# Fitting a helical minibinder to an acidic beta-barrel site

This site is crowded with aspartates and other polar residues, with only a few basic and hydrophobic side chains among them. Such groups are well solvated, so a binder must compensate for the water it displaces. The target is a Mangrovibacterium outer membrane protein with a beta-barrel domain, and the binder has 93 residues.

Target sequence: MKQIALLFVAIAFAISAEAQEKNKEFKRSDIEFGLGMTFGADNNLYNNGGIGPYLRFEYRYNLKSIPIDLGFQTARSVLKISSDTDDNNKVDTDFIISNYHFFKKHNFDLYGGIGAGLVDFDYFGGSVRVGAKMVKHLNLTLEYMLLQQEDSHAVIALGFFF

Starting binder: SAEELAEALRLVERLPEKDRELVMAYIEADTKEMLGKASGDPGVAFVARLRAKRARREARAEYRKQGGDPKNLSPETKETYWRLRRAVKEELN

Predicted complex (target, then binder):
């Protein structure tokens, strides 16, 4: 199972690299690195739910005929910050994502979307998201991670894509 | 020290049964995770972390089954857990 998930990540990365090389002709792919913060996670013995850092990588393929993209997100959410950094509660997600772009202008693009896939290489989870792509390189996202009860949390993130 | 560990365990015994079981399950998971990190092998440490996360999720599920709310643990239970965790971490070093 875990090796299969790593294989899918490797395949997505390989597809992304190939798409970038060919992108001069079509401009159909986004490759994104995103940073942000988590909030709203449940209480647990480690700490009350609070604010923590968030990191993601996304690959998105933009369909030509309809305002939908399909992609892959790998992300890490820190749900608790402790004075002892070894005690931080972390969640890893590896999702297939799809976004519907319901309002699109030259430098401004609004979307809503969903994701689903593996949580901690162990169980199935999902997400819902809304966001704005701006000036062709910035992506502001609000996302809710629908995980097992104690791990569910919200994310606000700013991504840089090209 | 052994004295700190003994005192922490004594405090754990004062907790309601469901809280005691939750704390002890967390300590066991934390200890296994620490041992995986101490191995020096990133792969072993990664697997140990995932297994510990699963064990803690299962412990929370059992706590809920016994009528507890993992979101609203008493300050006594939280303090006792952190005291025991600190004592165990010190003994592993």

All structures and binding outcomes here are computer predictions, not measurements. Each trial makes changes to the incumbent, the best binder so far, and is compared with it.

## Trial 1: K53I

K53I is predicted to impair binding. On binder helix 3, K53 forms a salt bridge with target D120 and a hydrogen bond to the backbone of target K90. An isoleucine side chain can supply neither, which may explain why the variant cannot be placed reliably. K53 stays.

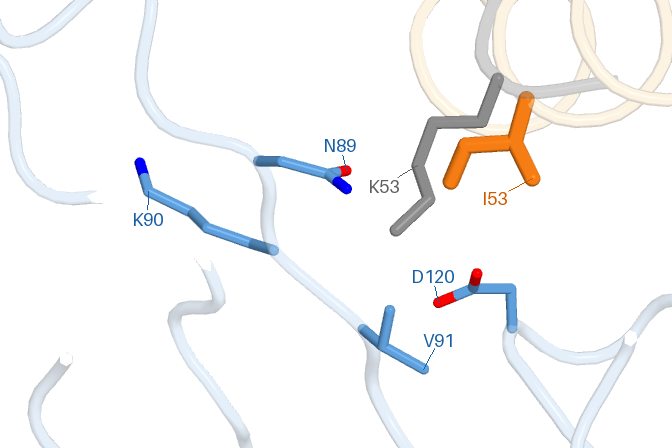
K53I near target N89, K90, V91 and D120, with the old side chain gray, the new one orange and target residues blue. The close-ups each come from a single predicted structure, whose polar contacts are dashed; the text counts only contacts that most of the models share.

## Trial 2: K53R+R56D

With K53R+R56D, computed binding goes up, and the pair enters the incumbent. R53 keeps the lysine's contacts, adds a hydrogen bond to target N89 and a salt bridge to target D151, and lies against target K90 and V91. One helical turn along, D56 gives up R56's hydrogen bond and packing with target Y46. Arginine's broad guanidinium group at 53 plausibly outweighs that loss, though this trial cannot separate the changes.

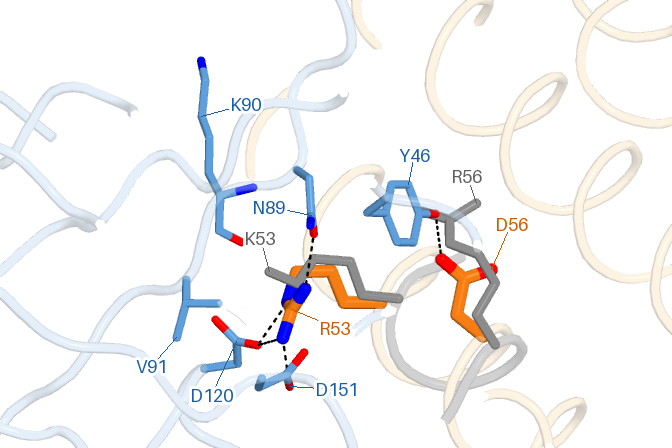
K53R+R56D with target Y46, N89, K90, D120 and D151.

## Trial 3: L50N

The predicted effect of L50N is neutral. On helix 3, L50 rests against target D120. Asparagine preserves that contact and hydrogen-bonds to the same residue's backbone, but the bond may only repay the cost of desolvating an amide. The incumbent keeps leucine.

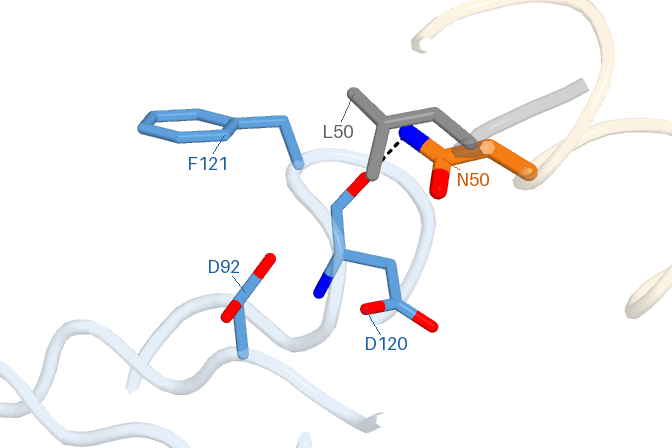
L50N beside target D92, D120 and F121.

## Trial 4: R53W

R53W sends computed binding sharply down and is dropped. R53 links the target's N89, K90 backbone, D120 and D151, whereas the tryptophan variant has no dependable bound arrangement. A bulky, uncharged ring is probably a poor partner for this cluster of oxygen atoms.

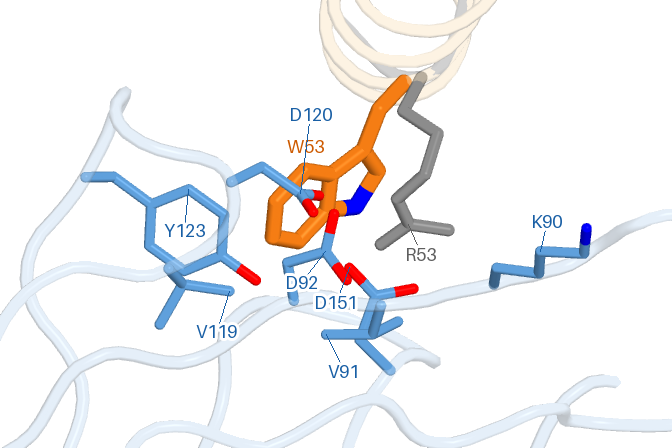
R53W laid onto the earlier design's pose, near target K90, D120, Y123 and D151.

## Trial 5: R49H

R49H is predicted to improve binding greatly and is carried forward. On helix 3, R49 forms a salt bridge with target D92 but sits close to the like charge of target R76. Histidine gives up both, keeps the packing and backbone hydrogen bond with target K90, and also bonds to the backbone of target D87. Binder F46 now packs against target D92. A shorter, mostly neutral donor seems to suit this patch of mixed charge.

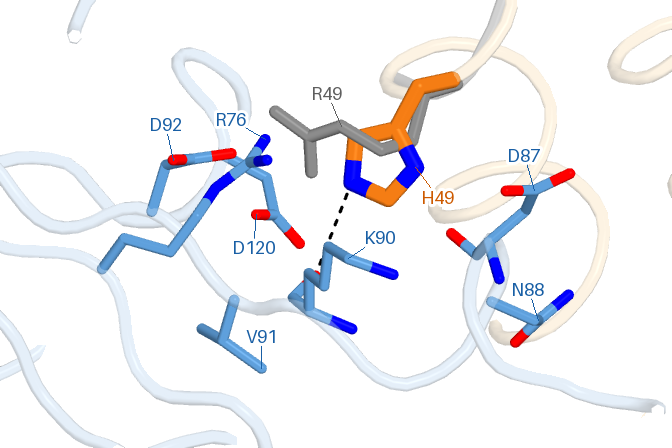
R49H among target R76, D87, K90 and D92.

## Trial 6: K71A+K78I+R86K

K71A+K78I+R86K leaves computed binding about level and is not kept. In the binder's loop, K71 lies against target D42 and E150, which alanine only grazes. On helix 4, I78 retains lysine's contact with target L45 and adds target N44, while position 86 has no lasting partner either way. Binder R57 also loses its salt bridge to target D120. Gains and losses may cancel.

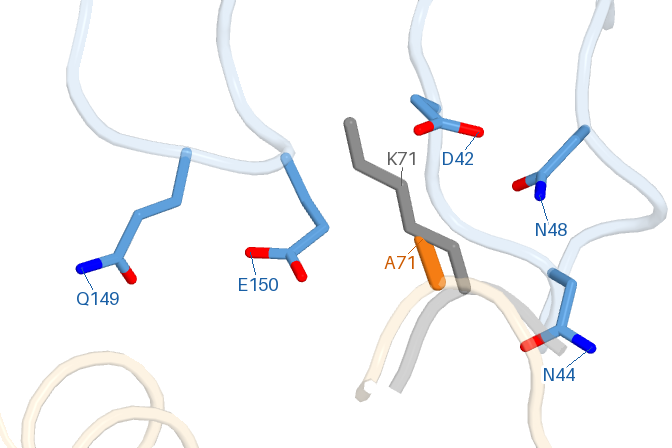
K71A near target D42, N44 and E150.

## Trial 7: R60T+L73V+W82H

For R60T+L73V+W82H the predicted effect is positive, giving a new incumbent. On helix 3, T60 still touches target Q149 but loses arginine's hydrogen bond to it and salt bridge to target E150. In the loop, V73 keeps contact with target L45 and releases target N44. On helix 4, H82 packs against target Y46 as tryptophan does and adds a hydrogen bond to its backbone.

Binder L22, Y26 and P70 gain packing with target L45, Y46 and E150, respectively. Smaller side chains may let the surfaces settle together, but no single change can take the credit.

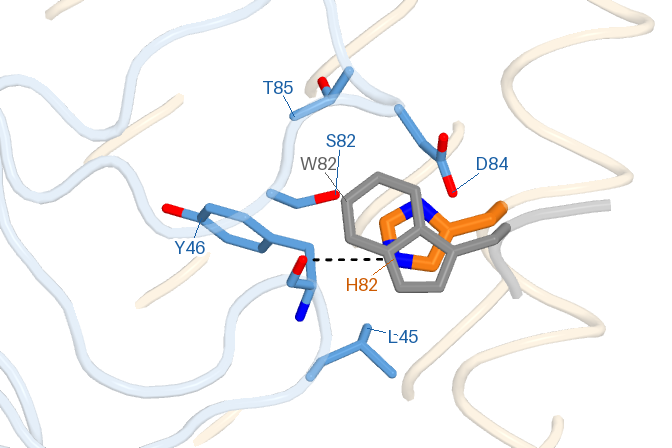
W82H beside target L45, Y46, D84 and T85.

## Trial 8: P42Y+R85K

P42Y+R85K makes little difference to predicted binding, so the incumbent stands. Neither proline nor tyrosine at binder position 42 engages the target steadily. On helix 4, R85's salt bridge with target D87 gives way to a lysine bridge with target D86 and a hydrogen bond to the backbone of target T85. This acidic loop appears to accommodate either cation.

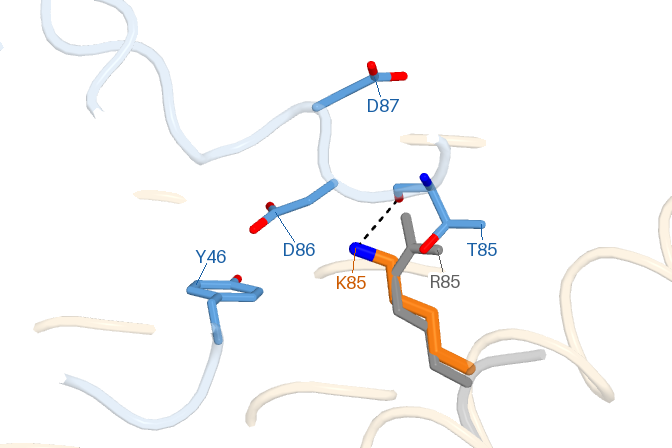
R85K with target Y46, T85, D86 and D87.

## Trial 9: L22E+L50E+R53L

Computed binding falls steeply with L22E+L50E+R53L, which is discarded. In the incumbent, L22 on helix 2 touches target L45, L50 covers target D120 and F121, and R53 pairs with target D120 and D151. The variant yields no trustworthy complex. Adding carboxylates while removing a cation probably repels this acidic surface, though each change's share is unknown.

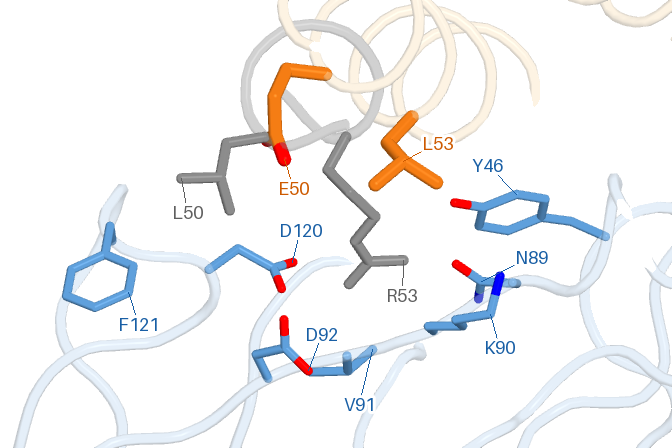
R53L and L50E near target N89, K90, D92, D120 and F121.

## Trial 10: K37F+L50F+R57K

The predicted effect of K37F+L50F+R57K is strongly negative, and the incumbent stays. Binder K37 pairs with target D87, and L50 meets target D120 and F121. On helix 3, R57 bridges target D120 and D122 while lying against target Y123 and Q149. The variant's placement is too uncertain to identify a cause, but lost charge, added bulk and lysine's narrower reach could all contribute.

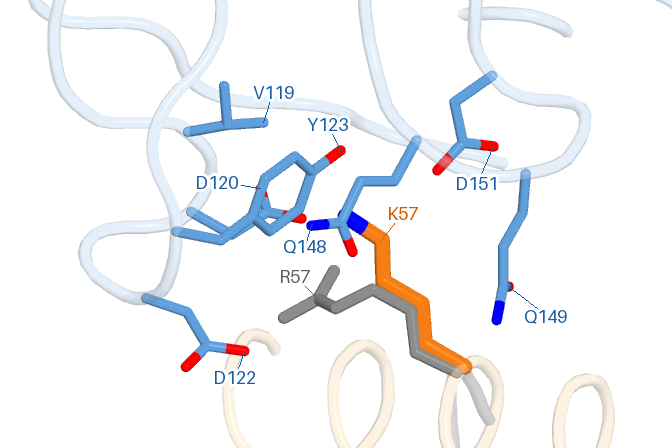
R57K laid onto the earlier design's pose, with target D120, D122, Y123 and Q149.

## Trial 11: P70K

P70K lowers computed binding and is not adopted. The loop proline rests on target E150, and lysine keeps that contact while adding a salt bridge. However, binder V73 loses contact with target L45, and binder K78 loses its hydrogen bond to the backbone of target N44. Proline's rigidity may position these neighbors, which could be worth more than the new charge pair.

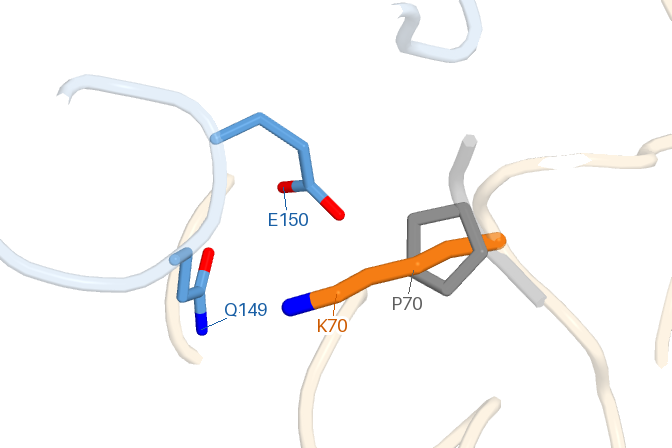
P70K beside target Q149 and E150.

## Trial 12: R53K

R53K is predicted to impair binding severely, so arginine remains. Lysine retains the hydrogen bond to target K90's backbone and the salt bridge to target D151, but loses target N89 and D120. Binder H49 also loses its hydrogen bond to target K90. Charge alone appears insufficient, since lysine's compact amine does not seem to span the partners that a guanidinium holds together.

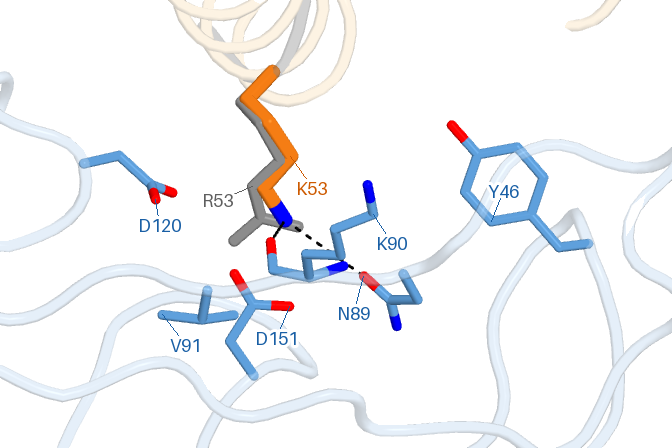
R53K among target N89, K90, D120 and D151.

## Trial 13: Y26V+R53F+K89Y

With Y26V+R53F+K89Y, computed binding goes far down, and no change is kept. The trial removes the helix 2 ring that covers target L45 and Y46, the polar network of R53, and the helix 4 charge that pairs with target D86. No reliable binding geometry emerges. The result fits the other replacements of R53, but cannot be assigned to that position alone.

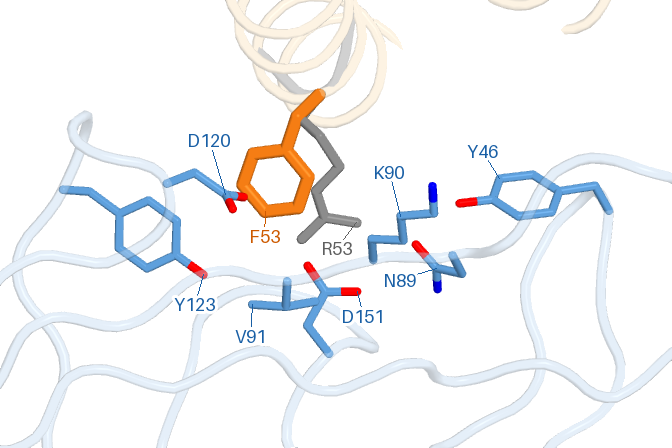
R53F laid onto the earlier design's pose, near target N89, K90, D120 and D151.

## Trial 14: G43L+R53K

G43L+R53K has a large negative predicted effect and is set aside. Binder position 43 makes no persistent target contact as glycine or leucine. K53 again holds the target's K90 backbone and D151 while losing its N89 and D120. Binder F46, H49 and V73 also lose contacts. Given trial 12, the lysine is probably enough to explain the decline.

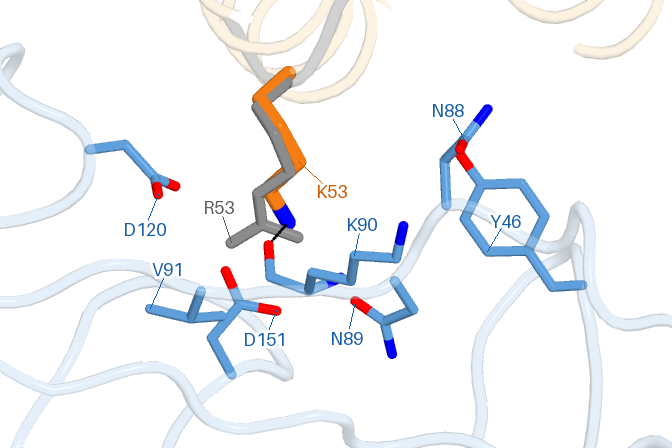
R53K with target N88, N89, K90, D120 and D151.

## Trial 15: H49R

H49R brings computed binding down substantially, so histidine stays. Arginine regains the salt bridge to target D92, but again approaches target R76 and now lacks histidine's contacts with target K90. Binder F46, R53 and R57 lose packing against target D92, D120 and D122, respectively. As in trial 5, repulsion and poorer fit seem to cost more than the salt bridge returns.

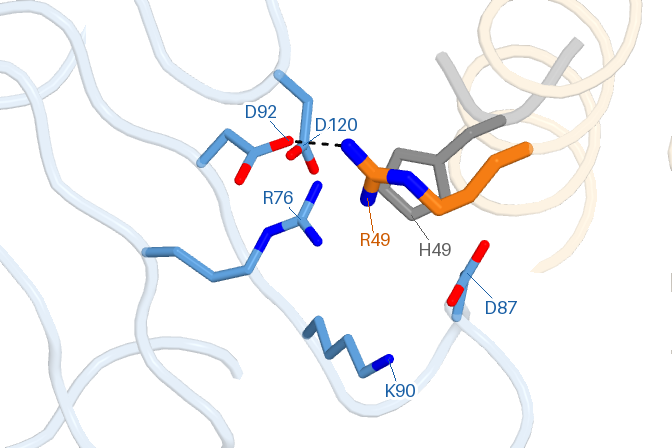
H49R near target R76, K90, D92 and D120.

## The resulting design

The overall best design comes from trial 7 and carries R49H+K53R+R56D+R60T+L73V+W82H. Its predicted binding is far better than the starting binder's, and its interface is modelled with confidence.

Final binder: SAEELAEALRLVERLPEKDRELVMAYIEADTKEMLGKASGDPGVAFVAHLRARRADREATAEYRKQGGDPKNVSPETKETYHRLRRAVKEELN

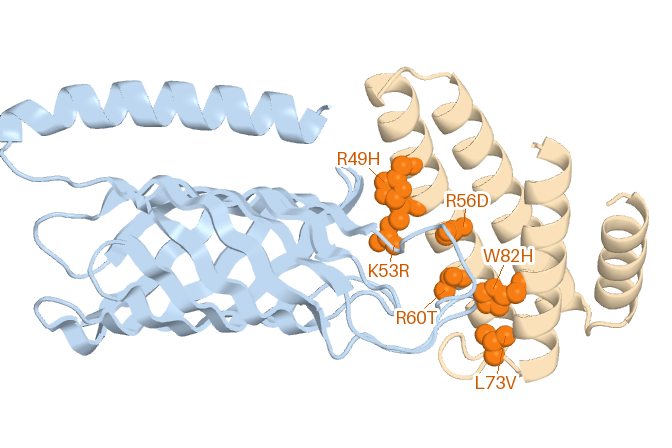
The whole final complex, with the target pale blue, the binder pale orange and side chains that differ from the start as orange spheres.

## What this target wants from a binder

The predictions favor an interface centered on binder helix 3. The clearest preferences are arginine at 53, spanning target D120 and D151, and histidine at 49, bonding to the backbone of target K90. Binder R54, R57 and R64 meet further target carboxylates, although none is tested alone. Position 50 accepts leucine or asparagine.

Around target L45 and Y46, the favored design packs binder L22, Y26, V73, Y81 and H82, with proline preferred to lysine at loop position 70. Binder positions 37, 85 and 89 offer cations to target D86 and D87, and lysine appears tolerated at 85.

The predictions argue against lysine or hydrophobic residues at 53 and against arginine at 49, near target R76. Acids at 22 and 50 are suspect, but are tested only alongside the loss of R53. Even on this acidic surface, an extra salt bridge is not expected to help if it disturbs the surrounding packing and backbone hydrogen bonds.